The surface this binder covers is a patch of loops and strands, edged by helices, where nonpolar side chains and exposed backbone lie among charged residues. It belongs to a DNA mismatch repair protein MutS-like N-terminal domain-containing protein from a Phycisphaerales bacterium.

The target's sequence is: MSNQVESVVDRLEALKREQGGAVLLFRLGDFYESFGTDALVVSQVCHVGRCSRPRVGWLAGIPYHRLDESVRRLQQAGYRVAVCQQETNEAGERVERWKSY

The binder, a helical miniprotein of 94 residues, starts as: HSEEERERFEREMDAIEEILDALEELFDSADDDDPNAYESLEAMWAAIFAMHMVLVEAADEGFSHDARFRRVRRRVFELSDSLYDRLEEVARRQ

Structure prediction before any mutation:
């Protein structure tokens, strides 16, 4: 019987379902990152390059100052976008916050 | 940070700066009228994302407030932002 931990791919698919099938962007440092098939869409629509990483698959990132422009392009191409970034809640704890566009 | 952690961090920043120097030269020498310009410039993203991930890991290891870290991160970001604009311009011409 397998004791494997849920894969990154399985987690990403669950998050996409929670966000209604939206293209997911994750704030990581100075970039909003996309993964898997979202990375292919972001690369094609927003004119950023992509690369492949072991265990993660495709990766593409948008410089953080370009978020509004990139979201508009994705929306014009027919995609909904959901953005995840860390914030500090009222209790001083780091939590992930989602914003739908 | 231990001496070993500091030495590793410094080697990583050295490596990133060498890559940045090479990428900036490539960026500055690229010819927008070359029919392969878009593909050549787009290929820089792989190196940019690799450097970005090293910086993310260094921040997770507690180097986020280091002065060199912040300078190197700024260089990587500025190159990426310039590349974004350049690729849009090249795509418009072709």

Every structure and every shift in binding here comes from computation, not experiment. Each design makes swaps in the binder and is compared with the reference, the best design so far. Swaps carry forward only when a design becomes the reference.

Does leucine in place of Phe49, which rests on the target's Cys51, Ala60 and Gly61, reduce affinity? No, predicted affinity seems steady. The model cannot place this design reliably, so leucine's contacts are unknown.

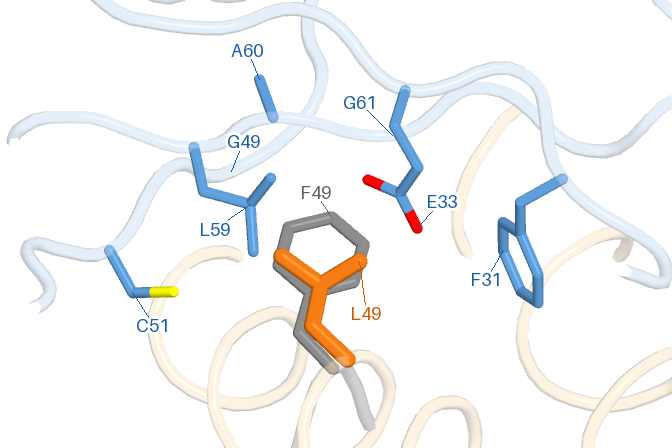
Leucine (orange) in place of Phe49 (gray), with the target's Cys51, Ala60 and Gly61 in blue. The close-ups each come from a single predicted structure, whose polar contacts are dashed; only those that persist from model to model count as bonds in the text.

Could serine in place of Ala46, a second-helix residue grazing the target's Cys51, boost binding? No, predicted binding stays level. Serine also just grazes Cys51, so its hydroxyl probably adds little.

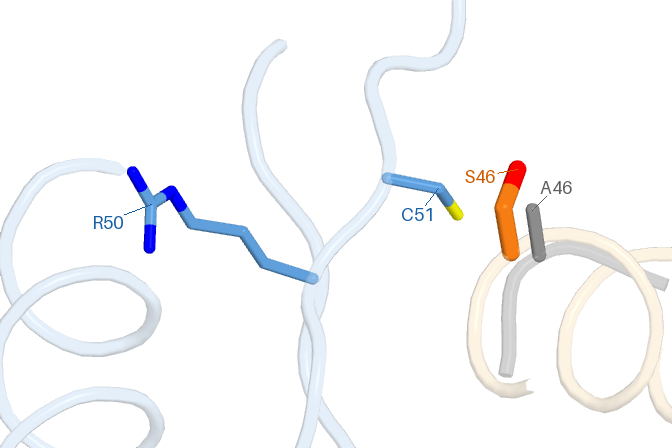
Serine in place of Ala46, beside the target's Arg50 and Cys51.

How would glycine, tyrosine, isoleucine and valine in place of Ala50, Phe77, Glu88 and Ala91 change the interaction? The alanines brush the target's Arg53 and His47, respectively; Phe77 lies against its Asp30, Pro63, Tyr64 and His65; and Glu88 pairs with its Arg73. They are predicted to weaken it. No reliable pose emerges, though a lost salt bridge or a helix loosened by glycine could contribute.

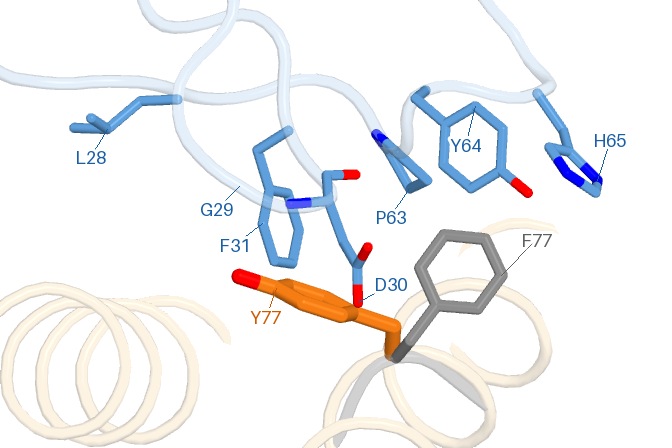
Tyrosine in place of Phe77, overlaid on the earlier pose near the target's Asp30, Tyr64 and His65.

Does asparagine in place of His52 reduce affinity? This second-helix histidine touches the target's Leu28 and Phe31 and hydrogen-bonds to Glu33 and the Leu28 backbone. No, predicted affinity rises greatly, and this becomes the reference. Asparagine keeps those hydrogen bonds, while the binder's Ala46 and Ile48 settle against the target's Cys51 and Phe31. In this setting, a smaller polar group may let the helix sit closer.

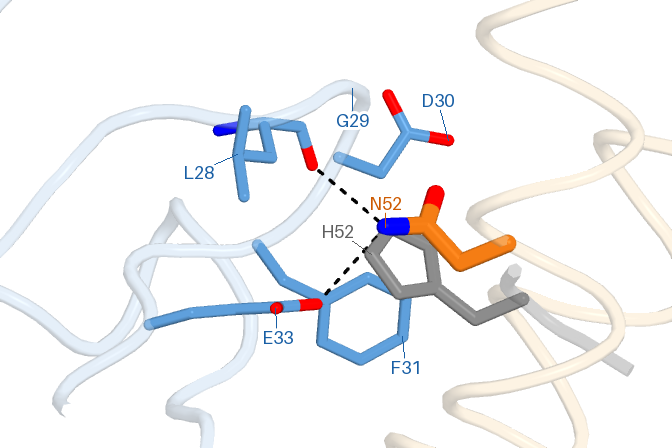
Asparagine in place of His52, with the target's Leu28, Phe31 and Glu33.

Could tryptophan in place of Tyr84, which reaches from the third helix to the target's Val48, Pro63 and Arg66, boost binding? No, computed binding stays level. The larger ring adds the target's Ile62 and Glu69, but the binder's Ala46 loses its packing, perhaps offsetting the gain.

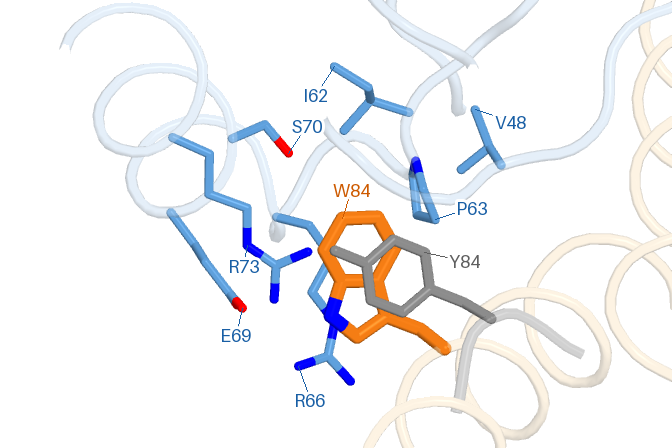
Tryptophan in place of Tyr84, among the target's Val48, Ile62, Pro63 and Arg66.

How would glutamine in place of Tyr38, tyrosines in place of Arg73 and Phe77, and tryptophan in place of Asp85 change the interaction? Tyr38 skims the target's His47, Arg73 and Phe77 meet its Asp30, and Asp85 pairs with its Arg66. They are expected to weaken it greatly. The pose is uncertain, but removing charges that complement the target plausibly hurts.

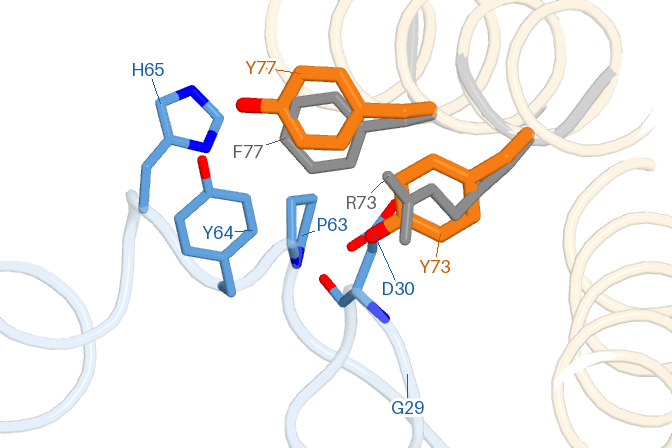
Tyrosines in place of the binder's Arg73 and Phe77, overlaid on the earlier pose near the target's Asp30 and Tyr64.

Does tyrosine in place of Trp45, with histidine in place of Asn52, reduce affinity? Trp45 covers the target's Gly49 and Pro63, while Asn52 engages its Leu28, Phe31 and Glu33. No, modelled affinity seems steady. Histidine keeps asparagine's partners, Tyr45 hydrogen-bonds to the target's Gly61 backbone, and the binder's Tyr38 reaches the target's His47. These gains may compensate for losing asparagine, whose advantage could depend on its neighbours.

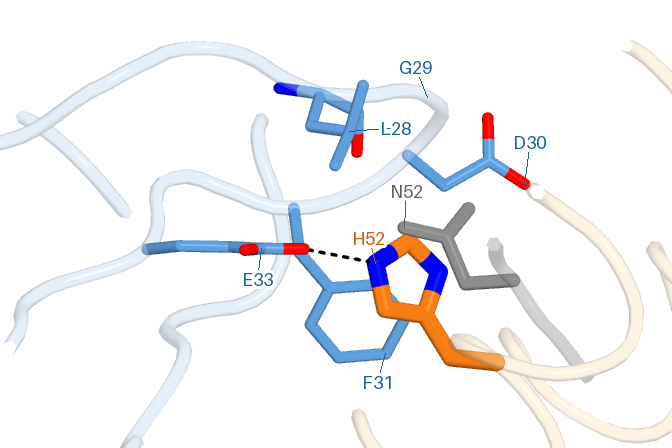
Histidine in place of Asn52, with the target's Leu28, Phe31 and Glu33.

Could glutamine and proline in place of Arg73 and Tyr84 boost binding? The arginine touches the target's Asp30, and the tyrosine its Val48, Pro63 and Arg66. No, predicted binding falls sharply, with no dependable pose. Proline probably disrupts the third helix, although its effect cannot be separated from glutamine's.

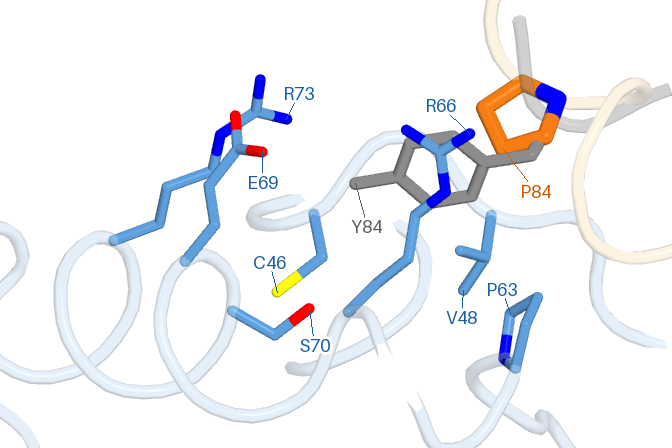
Proline in place of Tyr84, overlaid on the earlier pose near the target's Val48, Pro63 and Arg66.

How would serines in place of Phe49 and Arg73 change the interaction? The ring lies over the target's Leu59, Ala60 and Gly61, and the arginine against its Asp30. In the model, they weaken it severely. The new contacts are unresolved, but serine is probably too short to fill either role.

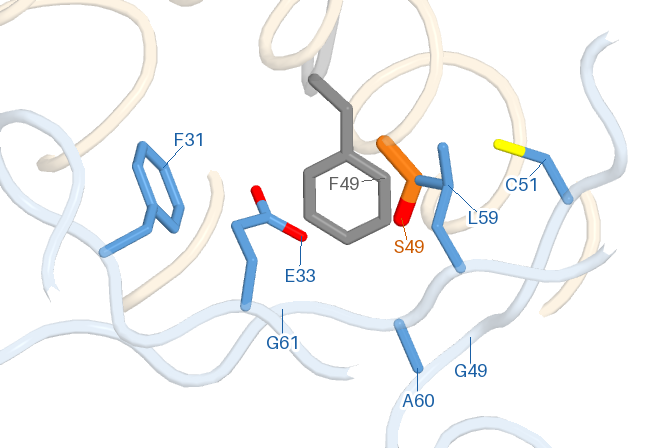
Serine in place of Phe49, with the target's Leu59, Ala60 and Gly61.

Do lysine, proline, glutamate and tyrosine in place of Ala50, Asp60, Asp85 and Glu88 reduce affinity? Ala50 has no steady partner, while the acids form salt bridges with the target's Arg94, Arg66 and Arg73, respectively. Yes, predicted affinity drops steeply. Without a trustworthy pose, lost charge pairs and a proline in the second helix are only suspects.

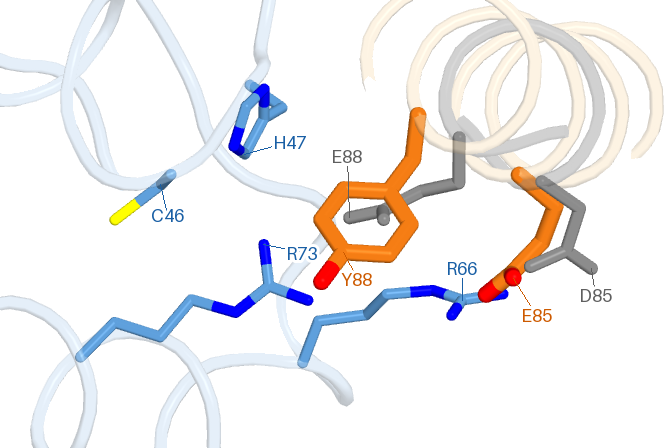
Glutamate and tyrosine in place of Asp85 and Glu88, overlaid on the earlier pose near the target's Arg66 and Arg73.

Could glutamine in place of Glu42, with tryptophan in place of Tyr84, boost binding? Glu42 touches the target's Gly49, and Tyr84 its Val48, Pro63 and Arg66. Yes, computed binding improves greatly, and this becomes the reference. Gln42 meets the target's Val48 and hydrogen-bonds to its backbone at His47 and Gly49, while Trp84 adds its Ile62. Since tryptophan alone is neutral, glutamine appears to matter, by itself or in partnership. Its amide can donate hydrogen bonds, which a charged glutamate side chain cannot.

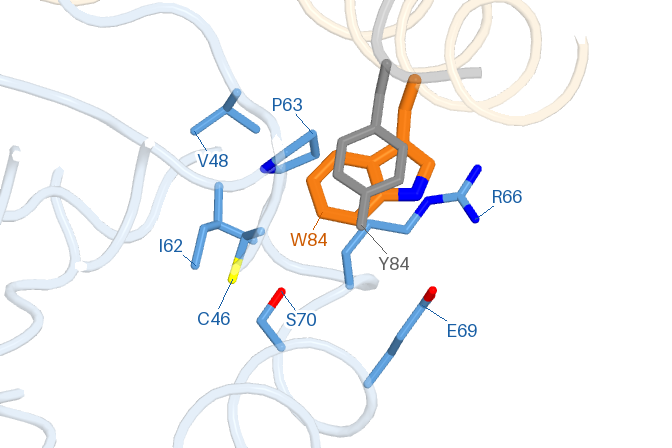
Tryptophan in place of Tyr84, with the target's Val48, Ile62, Pro63 and Arg66.

How would glutamine in place of Glu88, which pairs with the target's Arg73 but sits near its Glu69, change the interaction? It is predicted to make little difference. Glutamine touches the target's His47 and hydrogen-bonds to its Arg73 and Cys46 backbone. These contacts and the relieved repulsion may balance the lost salt bridge.

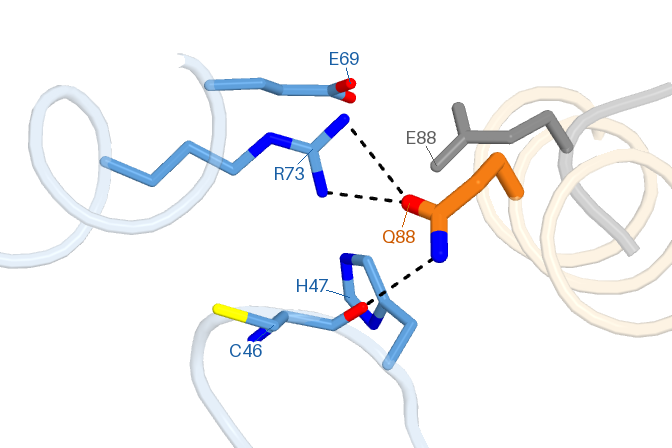
Glutamine in place of Glu88, with the target's Cys46, His47, Glu69 and Arg73.

Do arginine, leucine, tyrosine and glutamate in place of Gln42, Asn52, Arg73 and Trp84 reduce affinity? The amides bond to the target's backbone, Arg73 pairs with its Asp30, and Trp84 covers its Val48 and Pro63. Yes, predicted affinity plunges. No pose is convincing, but the swaps probably sacrifice hydrogen bonds, charge pairing and nonpolar packing together.

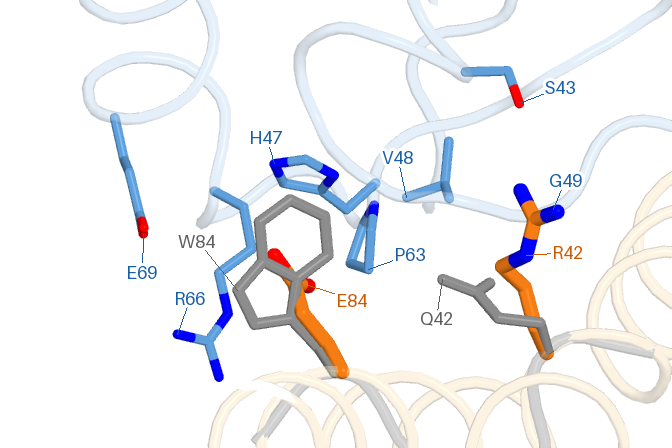
Arginine and glutamate in place of Gln42 and Trp84, overlaid on the earlier pose near the target's His47, Val48 and Pro63.

Could tyrosine alone in place of Trp45, now against the target's Val48, Gly49 and Pro63, boost binding? No, modelled binding declines. Tyrosine bonds to the target's Gly61 backbone but leaves Pro63, and the binder's Gln42 loses its hydrogen bonds to the target's backbone. The broader indole ring may seat this helix better.

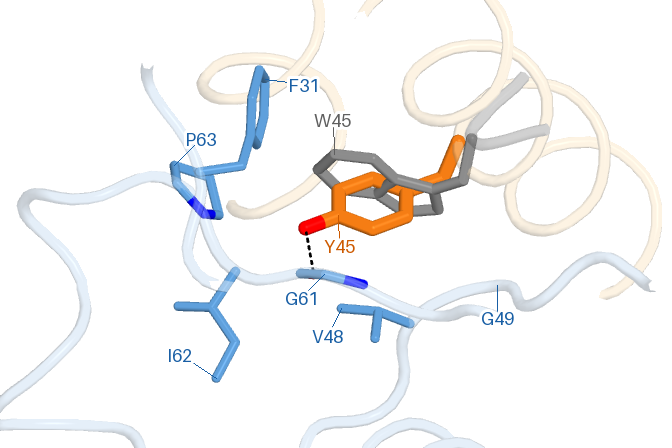
Tyrosine in place of Trp45, with the target's Val48, Gly49, Gly61 and Pro63.

How would threonine in place of that same Trp45 change the interaction? It is expected to weaken it. Threonine hydrogen-bonds to the target's Gly49 backbone but gives up the ring's packing, suggesting that a polar contact does not replace broad coverage here.

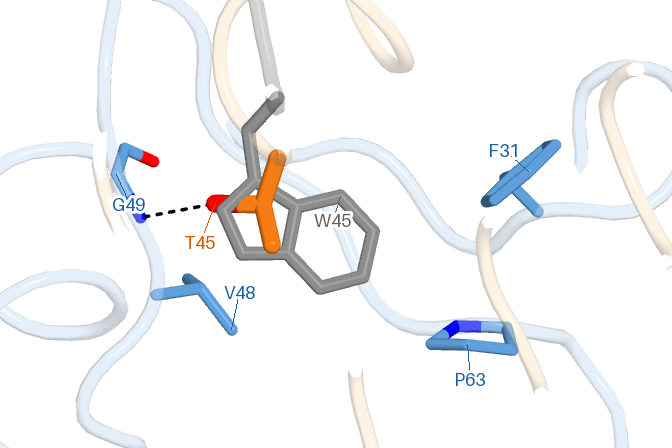
Threonine in place of Trp45, with the target's Val48, Gly49 and Pro63.

Do tyrosine, aspartate, alanine and glutamate in place of Trp45, Glu57, Phe77 and Asp81 reduce affinity? Both rings touch the target's Pro63, Glu57 has no steady partner, and Asp81 engages the target's His65 and Arg66. Yes, computed affinity falls greatly. Tyr45 loses Pro63, Ala77 only brushes the target's Asp30, and Glu81 keeps His65 without the Arg66 salt bridge. The losses probably accumulate.

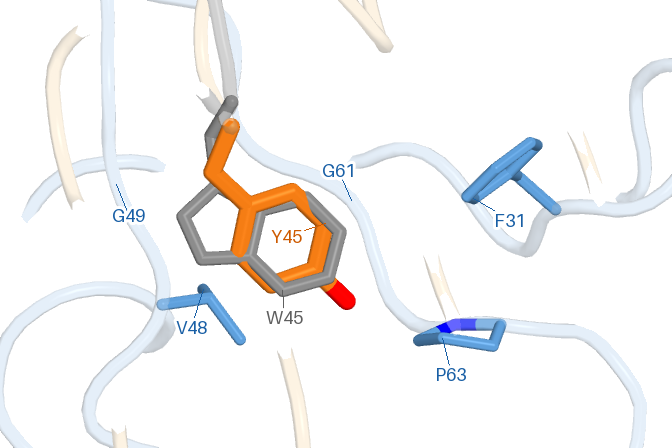
Tyrosine in place of Trp45, near the target's Phe31, Val48 and Gly49.

Could tyrosine, lysine, alanine and glutamine in place of Trp45, Arg73, Phe77 and Glu88 boost binding? The rings flank the target's Pro63, the binder's Arg73 pairs with the target's Asp30, and Glu88 with the target's own Arg73. No, predicted binding is far weaker. Lysine preserves its salt bridge and glutamine makes hydrogen bonds, but neither tyrosine nor alanine reaches Pro63. Lost packing is again a plausible cause.

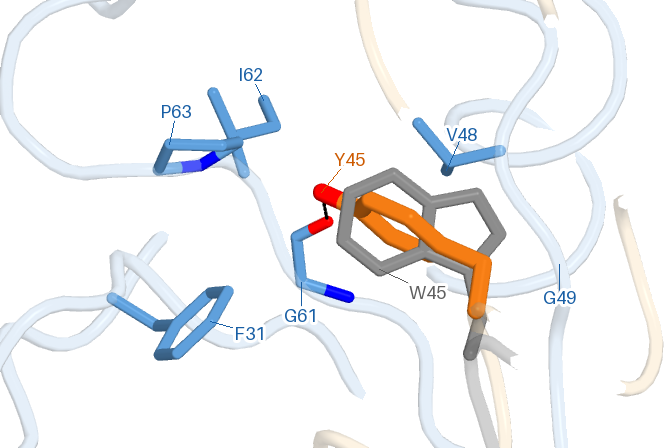
Tyrosine in place of Trp45, beside the target's Gly49, Gly61 and Pro63.

How would leucine and glutamine in place of Phe49 and Asn52 change the interaction? Phe49 spans the target's Cys51 and Leu59 through Gly61, while Asn52 engages its Leu28, Phe31 and Glu33. They are predicted to weaken it greatly. Leucine gains the target's Arg50 but leaves Leu59 and Gly61, and glutamine retains asparagine's partners. With leucine tolerated earlier, these contacts do not readily explain so large a drop.

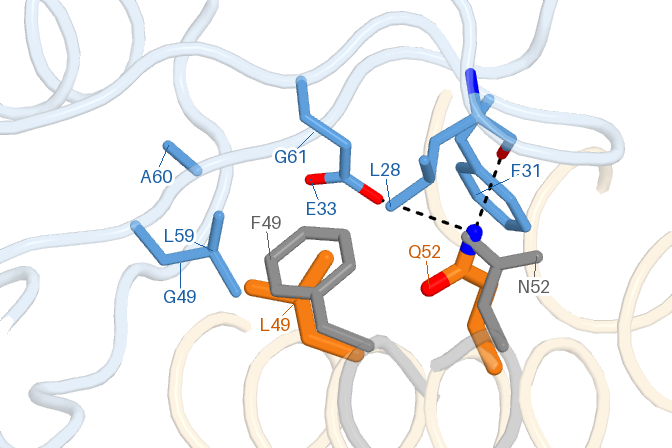
Leucine and glutamine in place of Phe49 and Asn52, with the target's Leu28, Phe31, Glu33 and Ala60.

Do alanine, methionine, asparagine and lysine in place of Glu39, Phe49, Ala50 and Phe77 reduce affinity? Glu39 has no steady partner, Phe49 covers the target's strand around Ala60, Ala50 grazes its Arg53, and Phe77 meets its Asp30 and Pro63 through His65. No, predicted affinity increases, and this becomes the reference. Ala39 stays clear, Met49 fits against the target's Phe31, Ala60 and Gly61, and Asn50 touches its Cys51 and hydrogen-bonds to Arg53. Lys77 lies along the target's Asp30 and Tyr64 and bonds to His65. The binder's Gln42 loses its hydrogen bonds, while Trp45 gains one to the target's Gly61 backbone. Adding polar contacts while retaining packing may explain the gain, but no single swap can be credited.

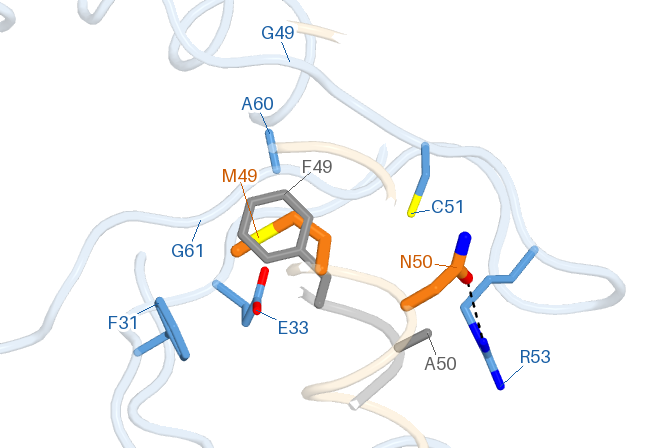
Methionine and asparagine in place of Phe49 and Ala50, with the target's Phe31, Cys51, Arg53 and Ala60.

That design is the best overall, with a confidently modelled interface and predicted binding far stronger than at the start.

Its sequence is: HSEEERERFEREMDAIEEILDALEELFDSADDDDPNAYASLQAMWAAIMNMNMVLVEAADEGFSHDARFRRVRRRVKELSDSLWDRLEEVARRQ

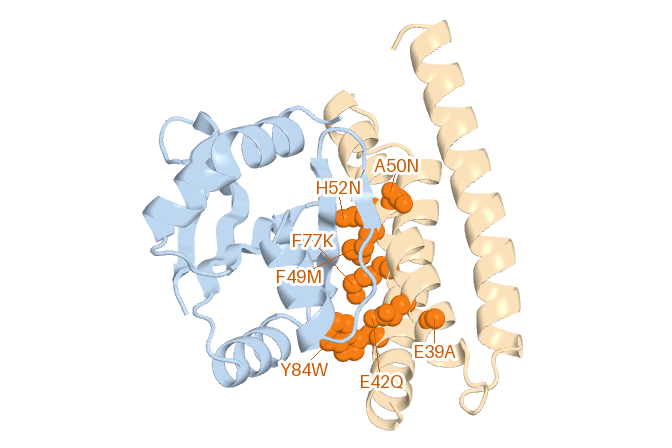
The whole final complex, with the target pale blue, the binder pale orange and side chains that differ from the start as orange spheres.

What, then, does this target want? On the binder's second helix, the predictions favor tryptophan at 45, covering the target's Val48, Gly49 and Pro63, and neutral amides on either side: glutamine at 42, and a compact asparagine at 52 that bonds to the target's Glu33 and Leu28 backbone. Binder position 49 seems to suit a sizeable nonpolar side chain, with methionine there and asparagine at 50 supported only as part of a group of swaps.

On the third helix, they favor a large aromatic at 84 and a side chain at 77 long enough to reach the target's Asp30 and Tyr64. The best design also keeps a positive charge at binder position 73, facing that Asp30, and acids at 85 and 88, facing the target's arginines, though glutamine serves about as well at 88. The predictions argue against shrinking Trp45 and, on evidence from combined swaps only, against helix prolines, very small side chains at 49 or 77, and removing several charge pairs at once.